The target is Mini-ribonuclease 3 from Coprobacillaceae.

Target sequence: MRPELINAGVLAYLGDSVLEVMVRDYLVKESELVKPNDFQKEAIKYVSASFHARFMHDMISEGFFTETEVGIYKRGRNTKGGKNESLEHMHSTGFEAIIGTLYLQKDYERLKIIFDRYKKYVSDK

Starting binder sequence: NMIERVRNDLYKLAEEYEGAKEKKEQYRYVKEIVKILKKEGIPDNITEMVEDFLTNLLEDPTNKFPEIASPSFVDFLVDSIRDLVEQQAQ

Computed backbone of the complex, before any changes:
Amino acid sequence: MRPELINAGVLAYLGDSVLEVMVRDYLVKESELVKPNDFQKEAIKYVSASFHARFMHDMISEGFFTETEVGIYKRGRNTKGGKNESLEHMHSTGFEAIIGTLYLQKDYERLKIIFDRYKKYVSDK
Amino acid sequence: NMIERVRNDLYKLAEEYEGAKEKKEQYRYVKEIVKILKKEGIPDNITEMVEDFLTNLLEDPTNKFPEIASPSFVDFLVDSIRDLVEQQAQ
Repeated sequence: MRPELINAGVLAYLGDSVLEVMVRDYLVKESELVKPNDFQKEAIKYVSASFHARFMHDMISEGFFTETEVGIYKRGRNTKGGKNESLEHMHSTGFEAIIGTLYLQKDYERLKIIFDRYKKYVSDK
Repeated sequence: NMIERVRNDLYKLAEEYEGAKEKKEQYRYVKEIVKILKKEGIPDNITEMVEDFLTNLLEDPTNKFPEIASPSFVDFLVDSIRDLVEQQAQ
């Protein structure tokens, strides 16, 4: 599968689900939470478009992402959205496009590196 | 062009506000950004998206204002605006 030939919005569509799975897996395995509703509430922090946008800005500034990943992010960021789309969702789509791309490439090692950095980013806030 | 005039104006504004410690002053920074965007002809819907975004950032205690008023963040914001303007032109 050649992700560069896939619409970036479709890559983000996949990446949204992949990220959700990684967040839920992490919370089930490593949190002290018990009630299903508490898992739901905690997961919202990690799938927040605001945190995605902030993470992307900060990590690009630090040189964390490769040139290829930044290019994918920009394609996802530029995907035409609906009338109610916010700046946060624009950037969240870019982040999710990276996640979706790496998943299609089966680059699980890079996905783990990014997710470990992201969960540290969110928990340090 | 319009986008580069916005960028240059926002660099100057960010420099003016980089030392702002009071919330009142930080919200004034957002309002001045909105004025610049309107003056330069950025569509109202995009200007509103920018205002909402910046307001949400100021209301989140995990954010630090000097980062929001940095040249790096100005570039981030302006690039977002450019992309939105280009999307509407298509």

All structures and outcomes here are computed, with each edit's effect inferred from a predicted complex rather than measured.

## Round 1: Asp60Glu

Q: Asp60, in a binder loop, forms a salt bridge with the target's Arg54. What does Asp60Glu do to predicted binding, with the starting design as the reference?

A: It impairs predicted binding, and the variant has no reliable placement on the target. Glutamate keeps the charge but is one carbon longer, so the salt bridge probably depends on reach as well.

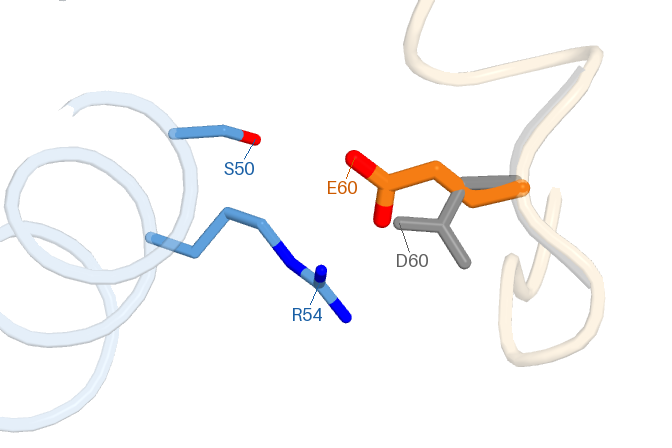
Asp60Glu, laid onto the reference pose near target Ser50 and Arg54, with the old side chain gray, the new one orange and target residues blue. The close-ups each come from a single predicted structure, whose polar contacts are dashed; only those that persist from model to model count as bonds in the text.

## Round 2: Phe76Ala

Q: Phe76, on the binder's fourth helix, rests against target His57 and His91. Is binding lost with Phe76Ala?

A: Yes, predicted binding declines sharply, and no convincing pose emerges. A methyl group probably cannot fill the space the ring occupies between the histidines.

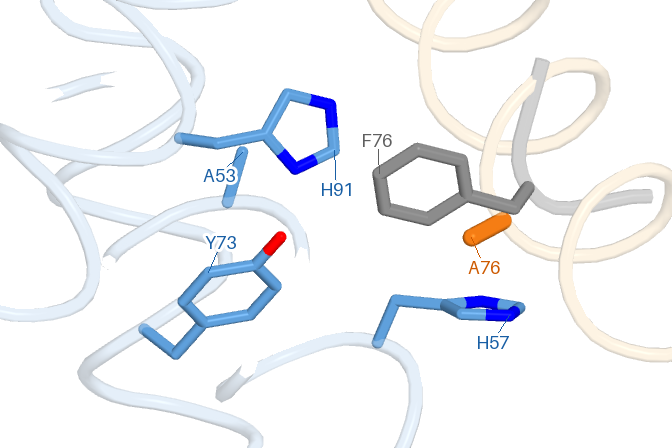
Phe76Ala with target Ala53, His57, Tyr73 and His91.

## Round 3: Arg82Ala

Q: Arg82, on the same binder helix, lies near another positive charge, the target's Arg77. Does the Arg82Ala variant hold on as well as before?

A: Yes, about as well in the prediction. Ala82 makes no lasting target contact, while binder Gln87 gains a hydrogen bond to target Asn78. Any repulsion apparently costs little, and the reference keeps Arg82.

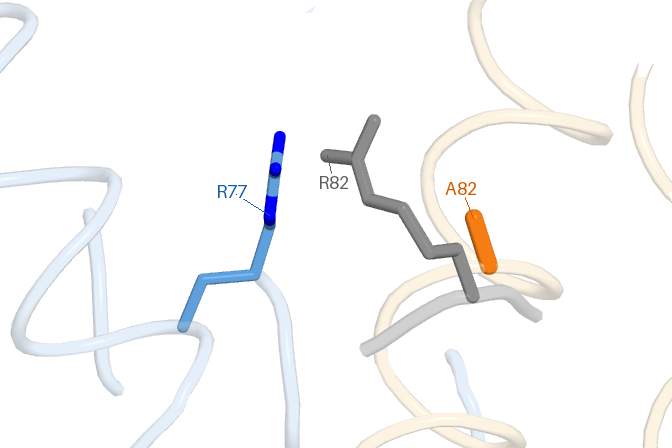
Arg82Ala with target Arg77.

## Round 4: Asn63Val

Q: The binder's loop residue Asn63 hydrogen-bonds to target Arg54. In the model, does Asn63Val tighten or loosen the complex?

A: It tightens the modelled complex greatly, and this variant becomes the reference. Val63 packs against Arg54, which also gains a hydrogen bond from the backbone of binder Thr62 and a salt bridge from binder Glu67. Binder Ser72 picks up a hydrogen bond to target His57. Arginine has a hydrocarbon stem, and valine may nestle against it while leaving the charged tip to other partners.

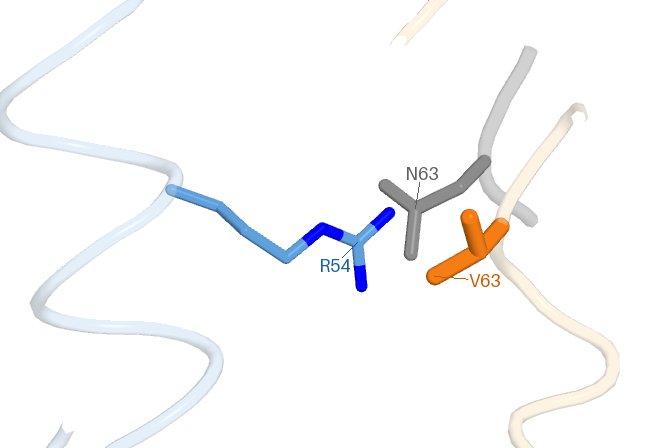
Asn63Val with target Arg54.

## Round 5: Phe73Trp

Q: Phe73, on the binder's fourth helix, leans on target His57. Would the Phe73Trp variant bind less well than the reference?

A: No, it is predicted to bind better, and Trp73 joins Val63 in the reference. Tryptophan touches both Arg54 and His57 of the target and hydrogen-bonds to His57, although binder Glu67 loses its salt bridge. A broader ring with an NH donor plausibly suits this partly polar surface.

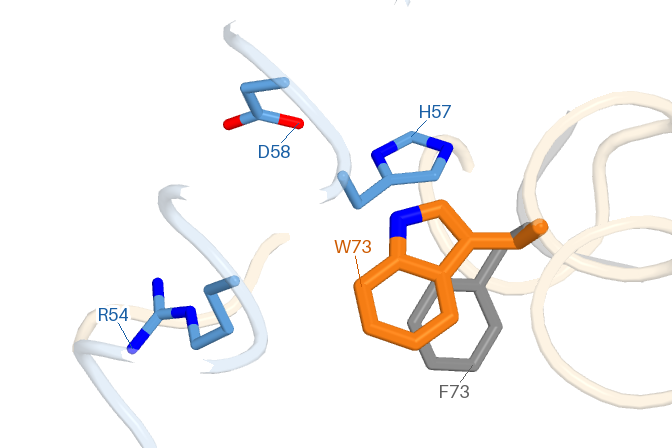
Phe73Trp with target Arg54, His57 and Asp58.

## Round 6: Ser80Thr

Q: Further along that binder helix, Ser80 touches target Leu87 and Met90 and hydrogen-bonds to His91. What does Ser80Thr do to binding?

A: It enhances predicted binding, so Thr80 is carried forward too. Threonine itself only packs against His91, and binder Asp83 loses touch with Met90. Elsewhere, binder Met49 reaches target Glu85, binder Phe53 meets target Ala53, and the Trp73 backbone hydrogen-bonds to target His57. The added methyl may settle the whole binder into a better fit.

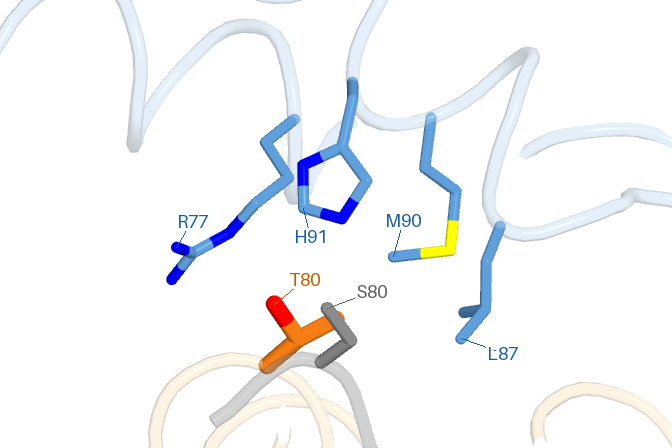
Ser80Thr with target Arg77, Leu87, Met90 and His91.

## Round 7: Thr80His

Q: The binder's Thr80 now sits against target His91. Is binding lost with Thr80His?

A: No, predicted binding is roughly preserved. Histidine contacts target Arg77, Leu87, Met90 and His91, hydrogen-bonding to the last, and binder Asp79 and Glu67 form salt bridges with target Lys74 and Arg54. But binder Met49 leaves target Glu85 and Ser86, and Trp73 loses a hydrogen bond to target His57. Gains and losses seem to cancel, and Thr80 stays.

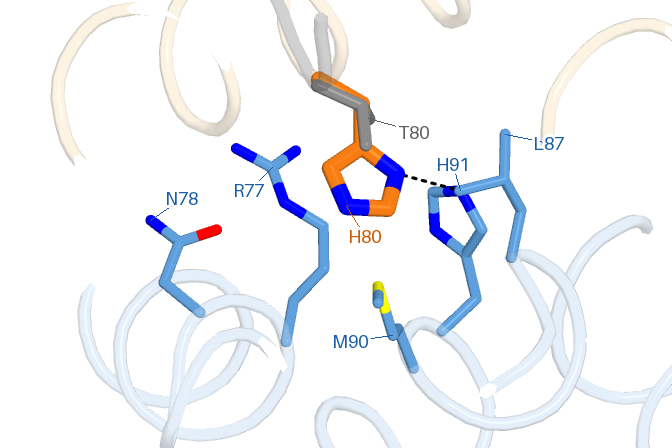
Thr80His with target Arg77, Asn78, Leu87, Met90 and His91.

## Round 8: Thr80Arg

Q: Consider binder Thr80 again, packed against target His91. Does the Thr80Arg variant hold on as well as before?

A: No, it is predicted to hold on far less well, with no dependable pose. Since histidine fits, being larger than threonine is not enough to explain this. Arginine's length, or its positive charge near target Arg77, is the likelier trouble.

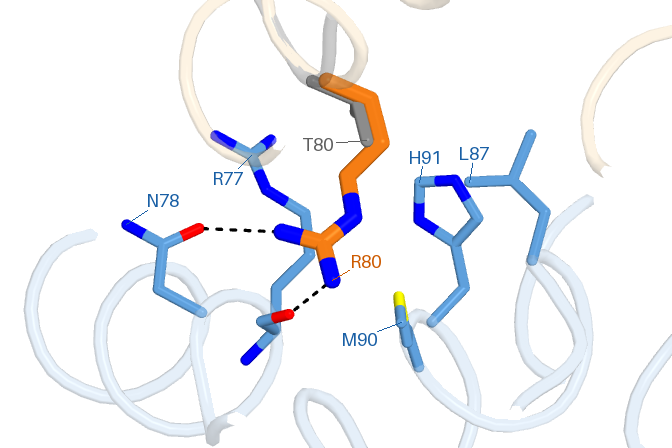
Thr80Arg with target Arg77, Asn78, Leu87, Met90 and His91.

## Round 9: Leu57Ala

Q: Leu57, on the binder's third helix, lies against target Arg54. Does Leu57Ala tighten or loosen the modelled complex?

A: It loosens the modelled complex. Alanine has no stable contact with the target, and binder Met49 and Phe53 shed some of their packing, though the Glu67 salt bridge to Arg54 returns. Leucine's nonpolar bulk probably helps seat this helix.

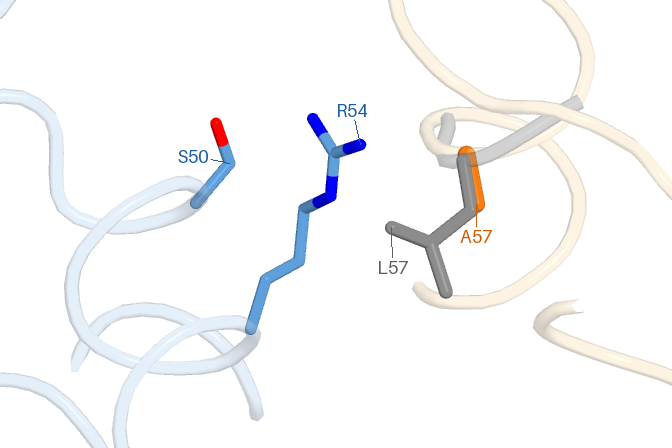
Leu57Ala with target Ser50 and Arg54.

## Round 10: Ser72Val

Q: Ser72, on the binder's fourth helix, touches target His57 and hydrogen-bonds to it. Would the Ser72Val variant bind less well than the reference?

A: Yes, far less well in the prediction, which finds no trustworthy arrangement for the pair. Valine removes the hydroxyl and adds a branch, so a lost hydrogen bond, crowding or both could be responsible.

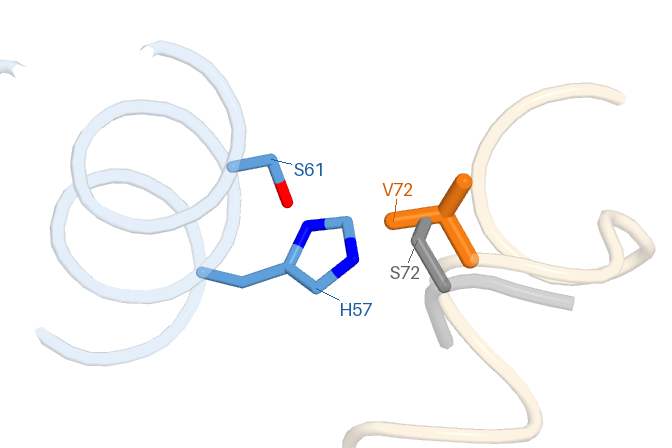
Ser72Val with target His57 and Ser61.

## Round 11: Phe76Thr

Q: In the current reference, binder Phe76 contacts target Met56 as well as His57 and His91. What does Phe76Thr do to binding?

A: It severely impairs predicted binding. Threonine only grazes the histidines, and binder Phe53 slips off target Ala53. Binder Thr80 trades its packing on His91 for a hydrogen bond, and the Ser72 backbone bonds to His57. Those bonds apparently cannot replace a ring's broad surface.

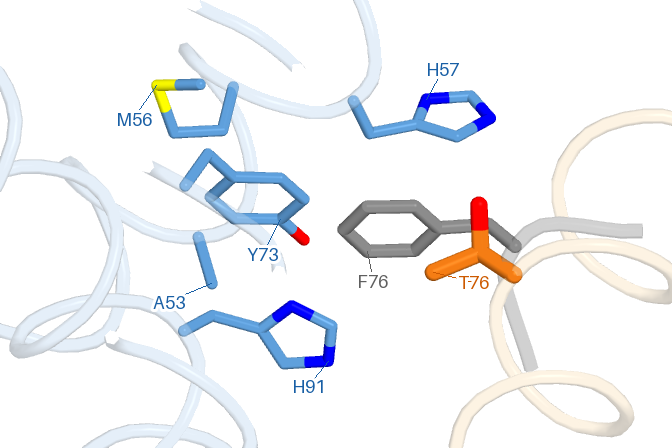
Phe76Thr with target Ala53, Met56, His57, Tyr73 and His91.

## Round 12: Leu57Met

Q: Return to binder Leu57 and its contact with target Arg54. Is binding lost with Leu57Met?

A: No, it is preserved in the model. Methionine still packs against Arg54. The binder gains the Glu67 salt bridge and a Ser72 backbone bond to target His57, while losing a Trp73 hydrogen bond and Phe76's contact with target Met56. Another sizeable nonpolar side chain seems to serve equally, and the reference keeps leucine.

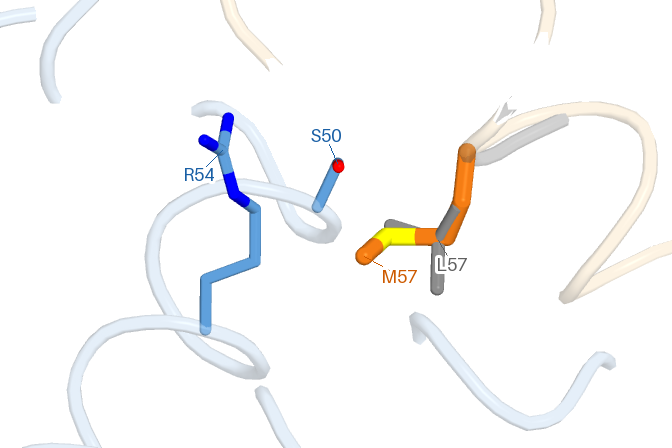
Leu57Met with target Ser50 and Arg54.

## Round 13: Leu57Gln

Q: Glutamine is about as long as methionine, but polar. With it replacing the binder leucine that covers target Arg54, does the Leu57Gln variant hold on as well as before?

A: No, it is expected to hold on less well. Gln57 gives up Arg54 and hydrogen-bonds to target Ser50, while binder Met49, Trp73 and Phe76 lose some contact. Taken with alanine and methionine, this suggests the position needs both reach and nonpolar character.

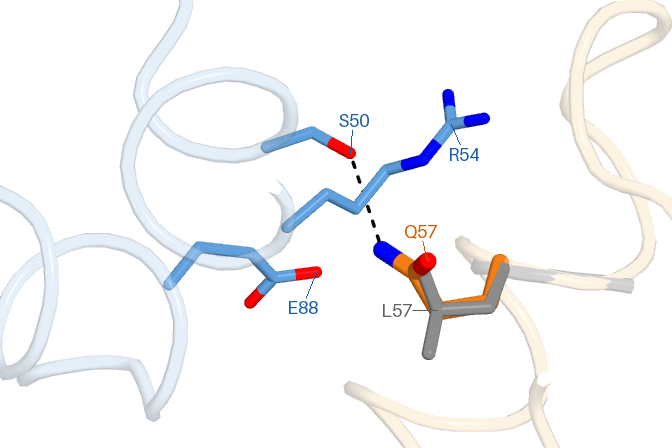
Leu57Gln with target Ser50, Arg54 and Glu88.

## Round 14: Met49Gln

Q: Met49, on the binder's third helix, lies along target Glu85, Ser86 and Leu87. Does Met49Gln tighten or loosen the modelled complex?

A: Neither; the predicted grip is about unchanged, and Met49 stays. Glutamine keeps the Leu87 contact and hydrogen-bonds to the Glu85 backbone. The target's loop offers a polar partner here, which may make up for the lost packing.

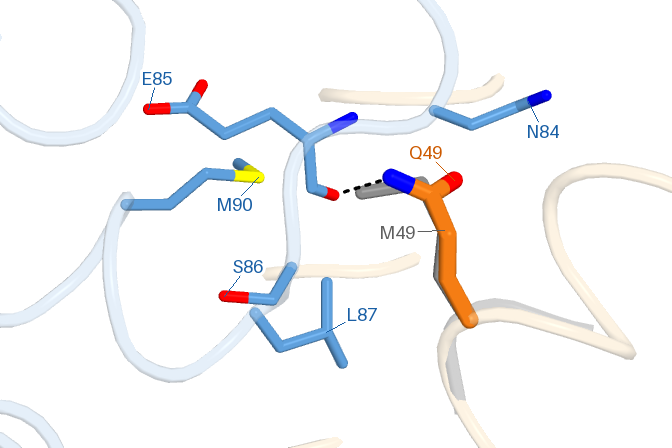
Met49Gln with target Asn84, Glu85, Ser86, Leu87 and Met90.

## Round 15: Phe53Ile

Q: One turn along, the binder's Phe53 packs against target Ala53, Leu87 and Glu88. Would the Phe53Ile variant bind less well than the reference?

A: Yes, predicted binding is much weaker, and the binder's position becomes uncertain. Isoleucine is also hydrophobic, but shorter and branched near the backbone, so the ring's shape and reach probably matter.

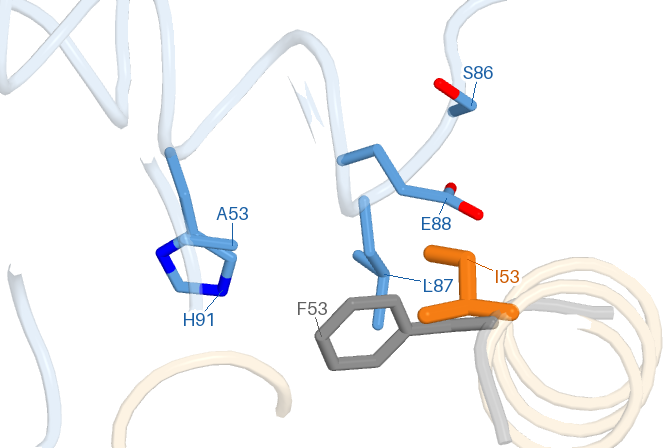
Phe53Ile, laid onto the reference pose, with target Ala53, Ser86, Leu87, Glu88 and His91.

## Round 16: Asp60Tyr

Q: The binder's loop still pairs Asp60 with target Arg54. What does Asp60Tyr do to binding?

A: It greatly impairs predicted binding. Tyrosine lies against target Ser50, and the salt bridge is gone. Binder Thr62 loses its backbone bond to Arg54 and Met49 leaves target Glu85, although Phe53 gains target His91. Together with the glutamate result, this points to a need for a short acidic side chain.

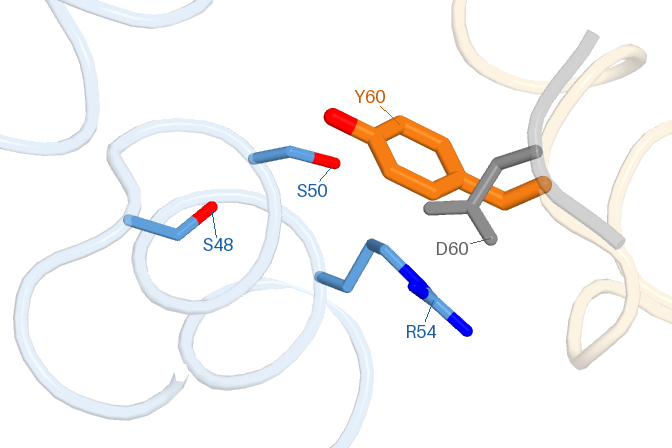
Asp60Tyr with target Ser48, Ser50 and Arg54.

## Round 17: Phe53Ala

Q: Binder Phe53 spans target Ala53, Leu87 and Glu88. Is binding lost with Phe53Ala?

A: Yes, computed binding falls steeply. Alanine reaches only Leu87, binder Asn56 loses its hydrogen bond to Glu88, and Met49 leaves the target's loop. A Glu67 salt bridge and a Thr80 hydrogen bond appear but do not compensate. The ring likely anchors its neighbours along the third helix.

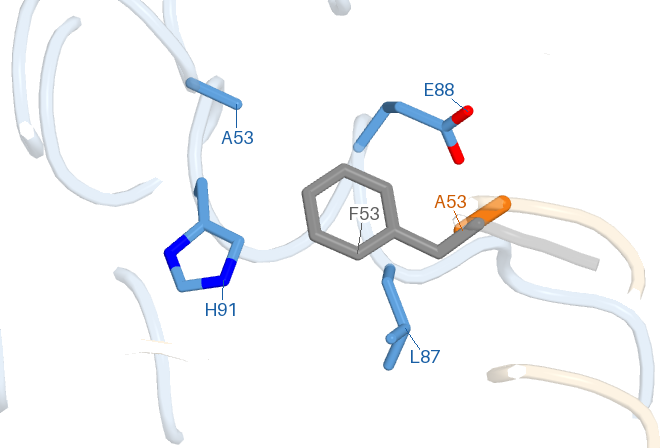
Phe53Ala with target Ala53, Leu87, Glu88 and His91.

## Round 18: Phe76Asn

Q: Binder Phe76 fits against target Met56, His57 and His91. Does the Phe76Asn variant hold on as well as before?

A: No, the predicted hold is far weaker, with no credible pose. Asparagine could in principle hydrogen-bond to a histidine, but like alanine and threonine it is probably too small to fill the site.

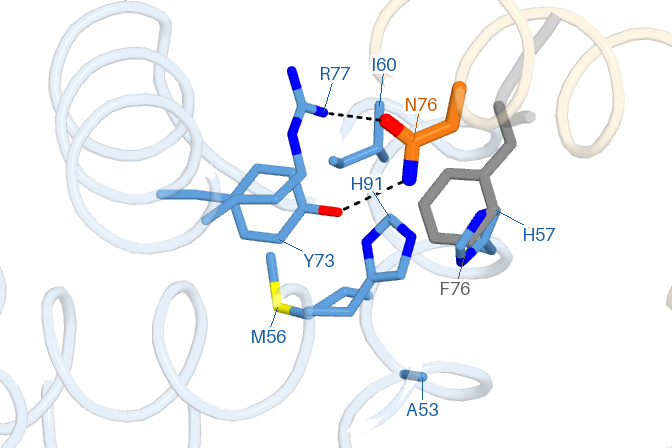
Phe76Asn with target Ala53, Met56, His57, Tyr73, Arg77 and His91.

## What the target wants

The best design is the reference from round 6, carrying Asn63Val, Phe73Trp and Ser80Thr. It has a confidently modelled interface and is predicted to bind far better than the start.

Final binder sequence: NMIERVRNDLYKLAEEYEGAKEKKEQYRYVKEIVKILKKEGIPDNITEMVEDFLTNLLEDPTVKFPEIASPSWVDFLVDTIRDLVEQQAQ

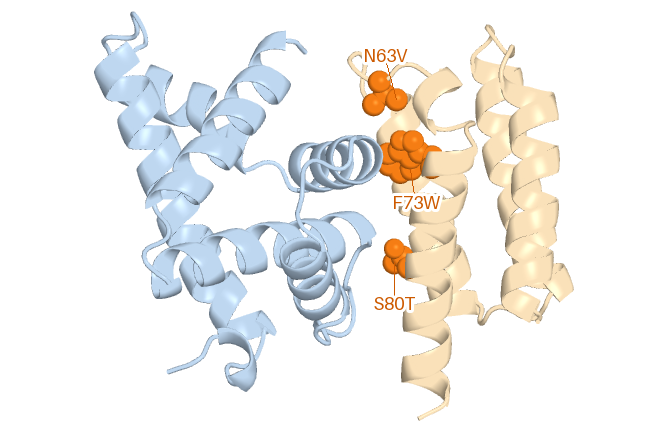
The final complex, with the target pale blue, the binder pale orange and the side chains changed from the start as orange spheres.

The predictions favor large rings at binder positions 53 and 76: Phe53 against target Ala53, Leu87 and Glu88, and Phe76 against target Met56, His57 and His91. Every smaller replacement tried is very costly in the model.

Around target Arg54, they favor a short acid at binder position 60, with nonpolar packing from leucine or methionine at 57 and valine at 63. At target His57, they favor the binder's small, polar Ser72 and broad Trp73, both able to hydrogen-bond. Beside target His91, binder position 80 does best with threonine or histidine.

Binder positions 49 and 82 appear more forgiving, accepting glutamine and alanine respectively. Other binder contacts, including Asn56 with target Glu88 and Asp83 with target Arg77, are present but untested by any edit.

The predictions argue against shrinking either phenylalanine, enlarging Asp60, putting alanine or glutamine at 57, valine at 72 or arginine at 80. A new hydrogen bond or salt bridge alone is no sign of progress, since these also appear in variants predicted to bind worse.